# Substitutions in a nanobody against peptide deformylase

The target is peptide deformylase.

Target sequence: MSIRRVRIIGDPVLRTPAEEVKEVTKELIELRQDLIDTMLEANGLGLAANQIGVLKKVAVINVEEIGVGKGIKVLVNPVVIFVEDTQNEEEGCLSIPGLYAELERPYFVKVEALEFKGKKLKPVTIEAEDLYARALLHEIDHLNGILFVDRMEEERRRILLARWQEERKRSLL

Starting nanobody, numbered sequentially along the chain: EVQLVESGGGVVQPGGSLRLSCVASRIGFGIKYMAWYRQTPGNQRDWLATILSADKTYYADSVKGRFTVSRDNAKNTVYLQMNSLRPEDTALYYCRDINLLYWGQGTLVTVSS

Structure prediction before any mutation:
């Protein structure tokens, strides 16, 4: 069990695409547990390995809290293969603490990934909608070095980040 | 910024009922993806129920059939109706916005004779 430091916007690791997992190693099993522990400690809905400084395509989502599964879903090498419809809801990120903004996302998504079956990785196809779709897309973006603000129009992103930076400066005084 | 305020806690006899409310401070946001938790001293918070944007609801096994989560969008409020209360339901009850990662401050429920 290990709680890792959640990386904040400005850290280059958040902008670096992660590498695919090729095999199950001791390090991968430790990463899985570190992600789960760190997500729960931070009260997050999901967490990607990039957010704890590890460039492997692994993410976790609290599917129990969303009501679409039991426990914590661990996703390895997830890839979006289909999207449909749209939703427009506020989104936030543990790596940009205190910034919340509306973001248009697909309403429905299909994701192909690997999941653990014991000590082996097994293919899975995930169909998700609503909040689960948003969470999947958010975490997959992290694994590709993309922050949710990058999906916004450039001027809007610039204004939001400037306001967020100013608020952080004031709270540090 | 969203603030969540729980209310409706109190003291009730076993077998009784209570209705908790969670009011979000921002009209138009803050109640689409909501969960209820409870916590006893020295323990982790336990997930109880979730309500999603289409009023889809989910419950932990320990409360299914006794607790009901609902939403009133006009009042920007989420409710937890608790029936057939037991002494082991005594806890501090929290609402949480699971999309924006906010917690309320909690409301105390005490079930005792």
């Amino acid at each position: 069990m290990s709680i890792r430091r959640v990386r904040i916007i400005g850290d280059p690791v958040l902008r670096t695409p992660a590498e695919e997992v090729k095999e199950v190693t001791k390090e991968l099993i430790e990463l899985r547990q570190d992600l789960i522990d760190t997500m729960l400690e931070a009260n997050g809905l999901g967490l990607a390995a990039n957010q704890i400084g590890v460039l492997k395509k692994v993410a976790v989502i609290n599917v129990e809290e969303i009501g679409v599964g039991k426990g914590i879903k661990v996703l390895v090498n997830p890839v979006v293969i289909f999207v449909e419809d749209t939703q427009n809801e506020e989104e936030g990120c543990l790596s940009i603490p205190g910034l919340y903004a509306e973001l248009e996302r697909p309403y429905f998504v299909k994701v192909e990934a690997l999941e653990f079956k014991g000590k082996k990785l097994k293919p899975v196809t995930i169909e998700a909608e609503d909040l689960y779709a948003r969470a999947l897309l958010h975490e997959i973006d992290h694994l590709n070095g993309i922050l949710f603000v990058d999906r916004m129009e450039e001027e809007r992103r610039r204004i939001l980040l400037a306001r967020w930076q100013e608020e952080r400066k004031r709270s540090l005084l | 910024e969203v603030q969540l305020v729980e209310s409706g806690g109190g003291v009730v006899q076993p077998g009784g009922s209570l209705r908790l409310s969670c009011v979000a401070s921002r009209i138009g946001f803050g109640i689409k993806y909501m969960a209820w938790y409870r916590q006893t001293p020295g323990n982790q918070r336990d997930w109880l129920a979730t309500i999603l944007s289409a009023d889809k609801t989910y419950y932990a096994d320990s409360v299914k059939g006794r607790f009901t989560v609902s939403r009133d969008n006009a009042k920007n409020t989420v409710y937890l109706q608790m029936n057939s209360l037991r002494p082991e339901d005594t806890a501090l009850y929290y609402c949480r916005d699971i999309n924006l990662l906010y917690w309320g401050q909690g409301t105390l429920v005490t079930v005792s004779s």

All structures and binding effects described here come from computational prediction, not from measurement.

## K32S

The starting nanobody served as the template, the best design so far against which a mutant was compared. Its K32, in CDR1, packed against the target's E89 and formed a salt bridge with it.

K32S yielded a binder predicted to grip the target much less firmly, and was discarded. No reliable binding pose emerged. Serine is short and uncharged, so losing the charge pairing was a likely cause.

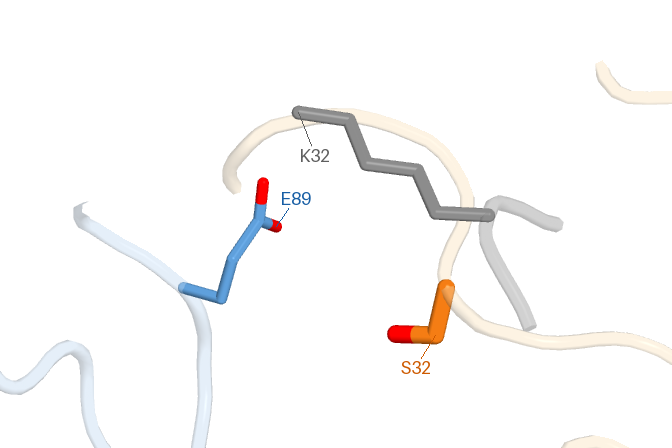
K32S overlaid on the template's pose near target E89, with the old side chain gray, the new one orange and target residues blue. In every panel, a dashed line is a polar contact in that particular model; the text follows the consensus of the predictions, so the two can differ.

## L52Y

The binder's L52, in CDR2, only grazed the target's I66.

With L52Y installed, the nanobody was predicted to be a far superior binder, and it became the template. Y52 hydrogen-bonded to the backbone of target I66 and packed against I66, D130 and L131. Its ring and hydroxyl probably reached surface that leucine left unused. Elsewhere, binder K56 gained a salt bridge to target E129, while binder R26, F29 and S53 lost contacts with target E90, E102 and D130, respectively.

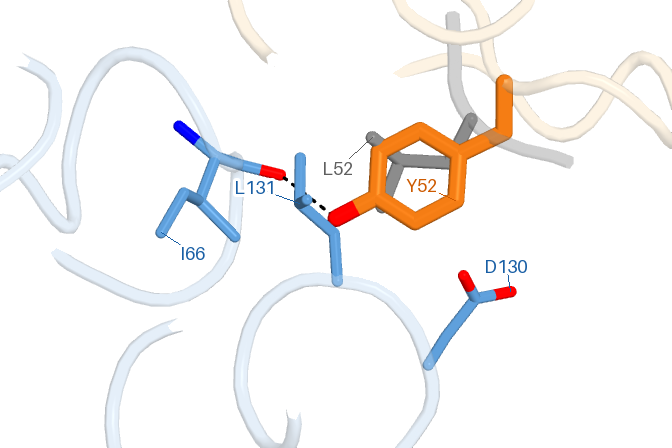
L52Y with target I66, D130 and L131.

## G30R

The binder's G30, in CDR1, had no steady contact with the target.

Relative to the template, G30R was predicted to bind about the same, and was not kept. Arginine found no lasting partner either, which may explain the result, although binder K56 gained a hydrogen bond to target Y107.

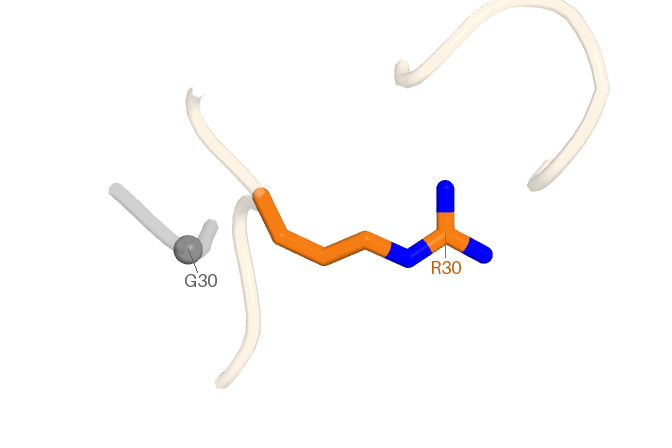
G30R, with no target residue close enough to draw.

## K56R + I98V

The binder's K56, in CDR2, formed a salt bridge with target E129. Its I98, in CDR3, packed against target E65 and L131.

The pair yielded a binder with a much weaker predicted grip, leaving the template unchanged. R56 paired with target D130 instead, V98 packed against target L45 and E65, and binder R26 regained its bridge to target E90. Losing either the E129 pairing or the L131 packing could have been costly, but the effects were not separated.

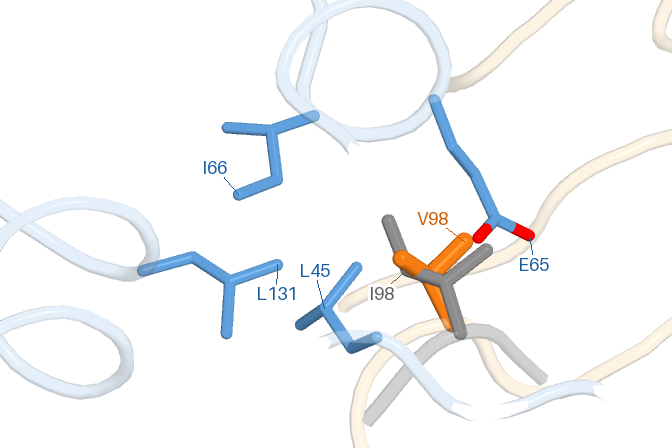
I98V with target L45, E65, I66 and L131.

## Y33K + L101F

The binder's Y33, in CDR1, hydrogen-bonded to target D130 and packed against D130 and L131. Its L101, in CDR3, lay against target G44 and L94.

With both substitutions installed, the mutant was modelled as a far inferior binder and was dropped. K33 formed salt bridges with target E89 and D130 and still touched L131. F101 packed against target G92, C93, L94 and Y100, with a backbone hydrogen bond to Y100.

However, binder L100 lost its own backbone bond to that tyrosine, binder K56 lost target E129, and binder N99 lost target L131. The new contacts may have come at the expense of better ones, though neither substitution could be blamed alone.

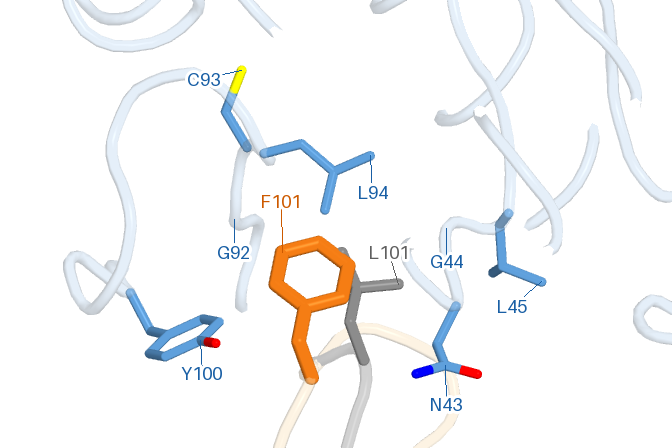
L101F with target N43, G44, L45, G92, C93, L94 and Y100.

## K56D

The template's K56 paired with E129, which lies in a target strand beside the equally acidic D130.

Relative to the template, K56D was predicted to bind far worse and was rejected. The mutant had no dependable pose. Reversing the charge probably replaced attraction to this acidic patch with repulsion.

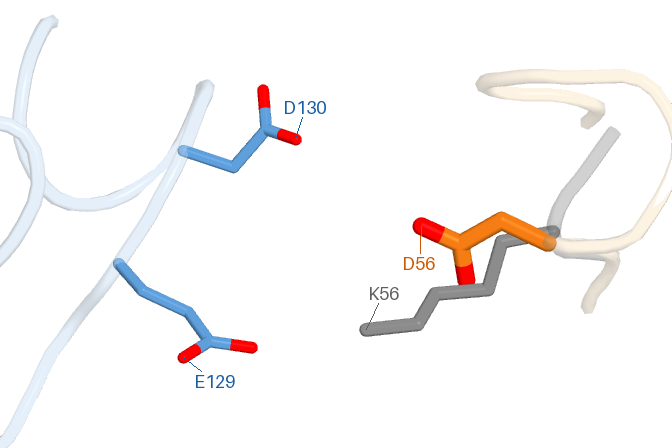
K56D overlaid on the template's pose near target E129 and D130.

## Y58F + L101G

The binder's Y58, in CDR2, packed against target G67, while its L101 rested on target G44 and L94.

Y58F + L101G yielded a binder predicted to hold the target more firmly, and both substitutions entered the template. F58 kept the G67 contact, suggesting that the ring sufficed without a hydroxyl. G101 only brushed target N43, and binder R26 regained its salt bridge to target E90. Glycine may have let CDR3 settle more comfortably, but the gain could not be assigned to either substitution.

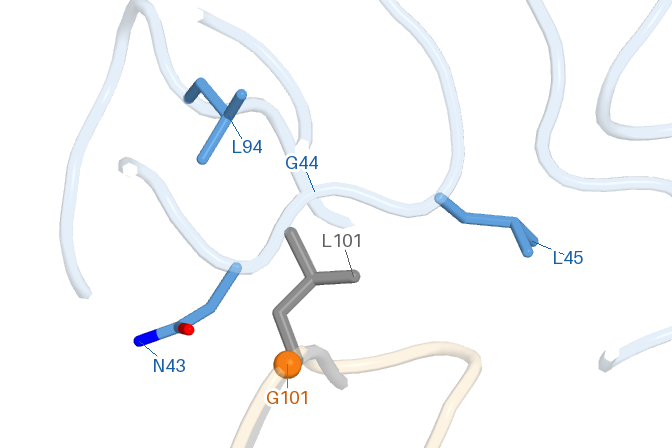
L101G with target N43, G44, L45 and L94.

## R26K + Y102I

The binder's R26, in CDR1, formed a salt bridge with target E90. Its Y102, in CDR3, packed against the target's Y100.

With these substitutions installed, the nanobody was predicted to be a much poorer binder, so the template stood. No trustworthy pose was found. Lysine preserved the charge but not arginine's reach, and isoleucine removed an aromatic surface. Either could have mattered.

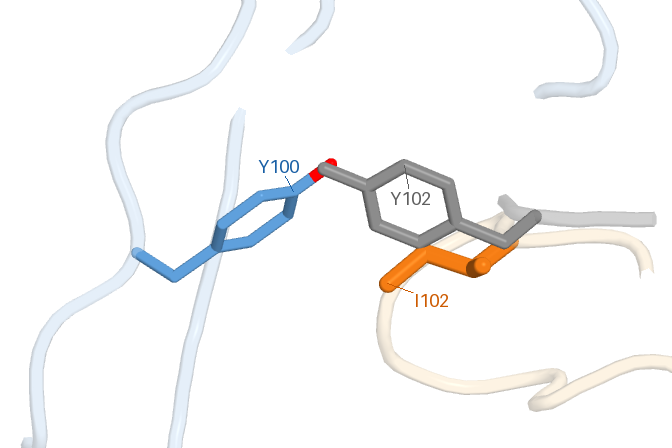
Y102I with target Y100.

## F29W + Y33V

In the template's CDR1, F29 packed against target E90, while Y33 hydrogen-bonded to target D130 and touched L131.

Relative to the template, the double mutant was expected to bind far worse and was set aside. Its position on the target was uncertain. Valine could not supply tyrosine's side-chain hydrogen bond, and tryptophan may have been too bulky, but their contributions were not isolated.

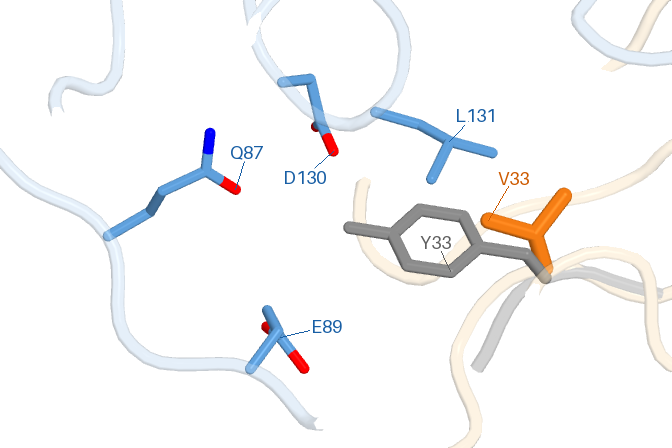
Y33V overlaid on the template's pose near target Q87, E89, D130 and L131.

## Y52L

The binder's Y52 hydrogen-bonded to the backbone of target I66 and packed against I66, D130 and L131.

Y52L yielded a binder with a weaker predicted hold, so tyrosine stayed. Leucine made only glancing contact with I66 and D130. Binder S53 recovered its hydrogen bond to D130, and binder T50 and I98 gained packing on target E65 and I66, respectively. These apparently did not make up for the lost ring and hydroxyl.

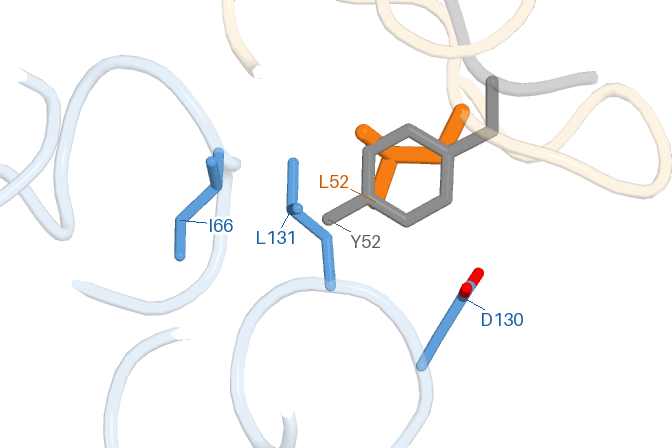
Y52L with target I66, D130 and L131.

## G30R

The binder's G30 still had no steady target contact in the template, which now included Y58F + L101G.

With G30R installed, the mutant was predicted to be a superior binder, and it became the template. R30 again had no stable partner, and binder R26 and F29 lost their contacts with target E90, so the contacts did not explain the gain. Long-range attraction to the acidic surface or a changed loop shape was possible, but the same substitution had been neutral earlier.

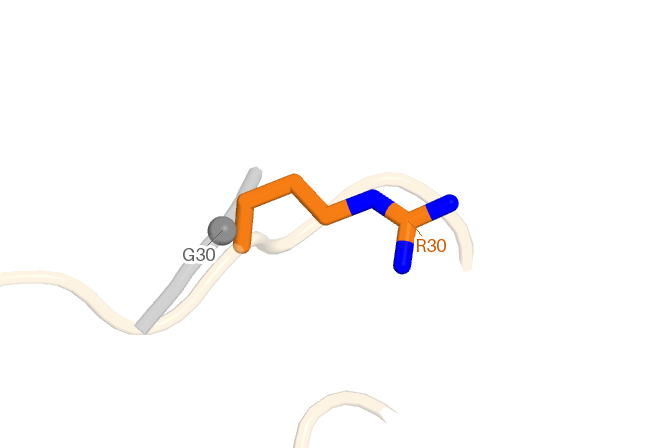
G30R, with no target residue near enough to show.

## Y52L + N99S

The binder's Y52 bonded to the target's I66 backbone and packed against D130 and L131. Its N99, in CDR3, hydrogen-bonded to the target's E90 backbone and also packed against L131.

Relative to the template, this mutant was predicted to bind much worse and was not adopted. L52 merely skimmed I66 and L131, and S99 scarcely reached L131. Both backbone bonds disappeared, probably outweighing new contacts from binder S53, R96 and I98. The drop exceeded that for Y52L alone, hinting at a role for asparagine, although the templates differed.

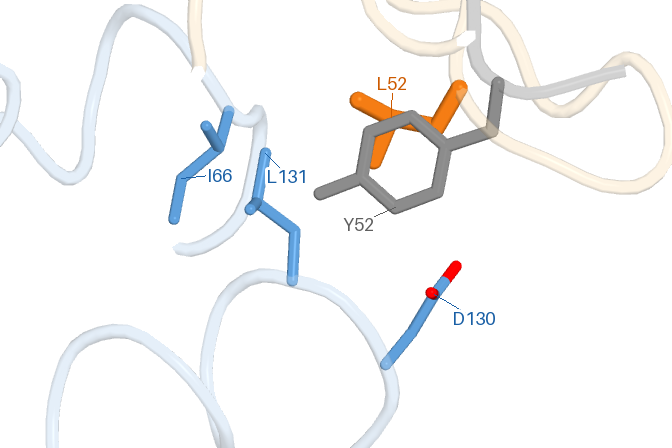
Y52L beside target I66, D130 and L131.

## Y52E

The template's Y52 placed an uncharged ring against target D130 and L131 while bonding to the I66 backbone.

Y52E yielded a binder computed to grip much less firmly, and the template was retained. E52 brought a negative charge close to D130. Repulsion probably compounded the loss of tyrosine's contacts, even though binder S53 bonded to D130 and binder Y37 and R96 gained packing on target E65.

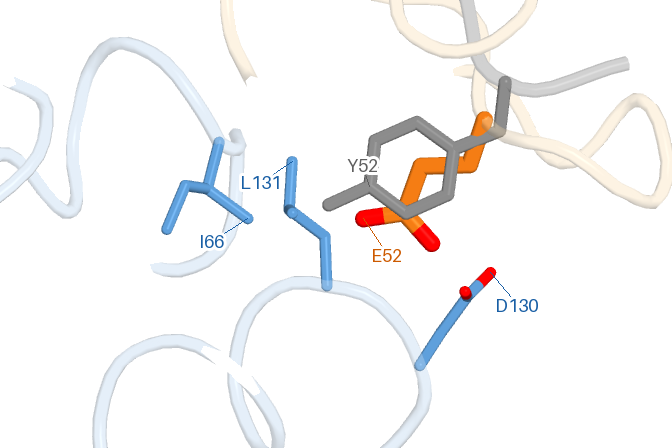
Y52E with target I66, D130 and L131.

## L100F

The binder's L100, in CDR3, packed against target E90 and Y100 and made a backbone hydrogen bond to that tyrosine.

With L100F installed, the nanobody was modelled as a roughly equivalent binder, so leucine remained. F100 spread across target E90, E91, G92 and Y100, but the backbone bond was lost, as was binder N99's packing on target L131. The gains and losses plausibly cancelled.

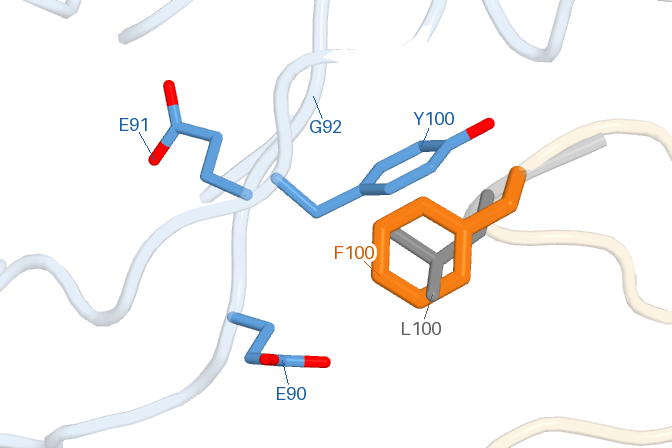
L100F with target E90, E91, G92 and Y100.

## I98R

The binder's I98 packed between E65 and L131, both in target helices.

Relative to the template, I98R was predicted to bind far worse and was discarded. No convincing pose was obtained. Despite the nearby glutamate, a long, charged side chain probably fitted poorly in this partly hydrophobic site.

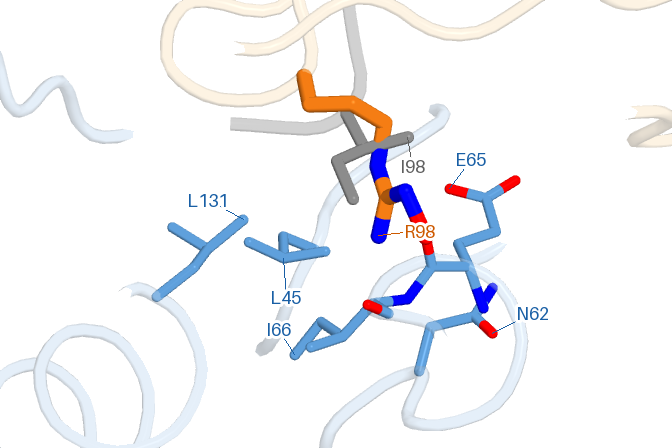
I98R with target L45, N62, E65, I66 and L131.

## R30S + Y52L

The binder's R30 lacked a steady partner, whereas its Y52 engaged target I66, D130 and L131.

R30S + Y52L yielded a binder with a much looser predicted grip, and neither substitution was kept. S30 just reached target E89, and L52 lightly touched I66 and L131. Binder S53 again bonded to target D130, and binder Y37 and R96 packed on target E65. Losing tyrosine probably contributed, as before, while arginine's share remained unresolved.

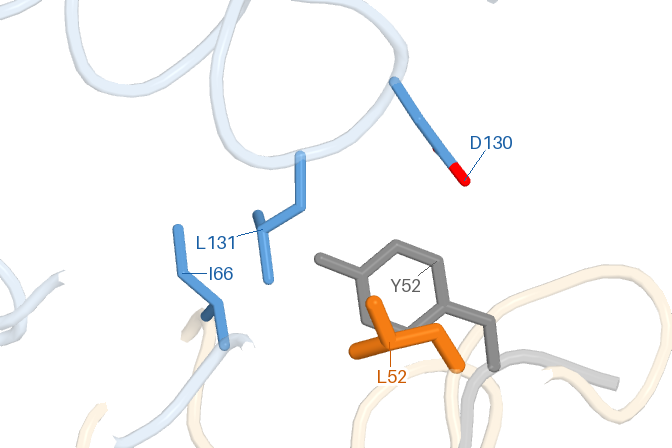
Y52L alongside target I66, D130 and L131.

## The resulting design and what the target favors

The best design carried G30R + L52Y + Y58F + L101G. It had a confidently modelled interface and was predicted to bind far better than the starting nanobody.

Best design: EVQLVESGGGVVQPGGSLRLSCVASRIGFRIKYMAWYRQTPGNQRDWLATIYSADKTFYADSVKGRFTVSRDNAKNTVYLQMNSLRPEDTALYYCRDINLGYWGQGTLVTVSS

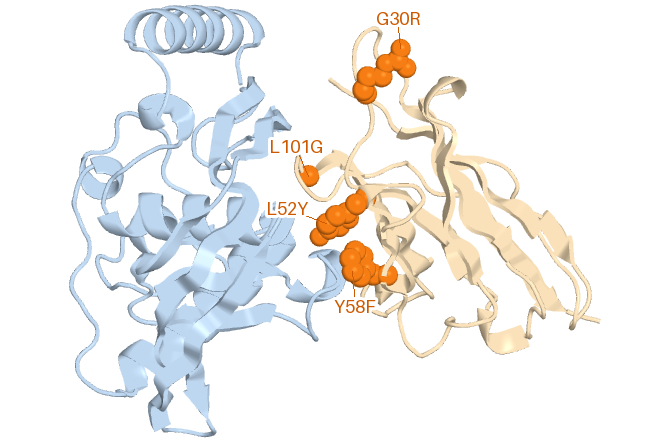
The whole complex, with the target pale blue, the binder pale orange and side chains that differ from the start as orange spheres.

The predictions most clearly favored tyrosine at binder position 52, where it could bond to the target's I66 backbone and cover D130 and L131. They also favored positive charges facing acidic residues: binder K32 at target E89, and binder K56 at target E129 and D130. Binder I98 suited the site between target E65 and L131. Binder Y33, N99 and Y102 appeared worth preserving, though each was changed only alongside another substitution.

Binder Y37, W47, T50 and R96 contacted target E65, and binder R96 and W103 engaged target N43, but none was varied. Binder position 58 accepted either tyrosine or phenylalanine, and position 100 either leucine or phenylalanine. G101 was favored together with F58, and R30 helped on only one of two templates.

The predictions argued against acidic side chains at binder positions 52 and 56, leucine at 52, serine at 32 and arginine at 98. Added contacts were not enough in themselves when existing hydrogen bonds and salt bridges were given up for them.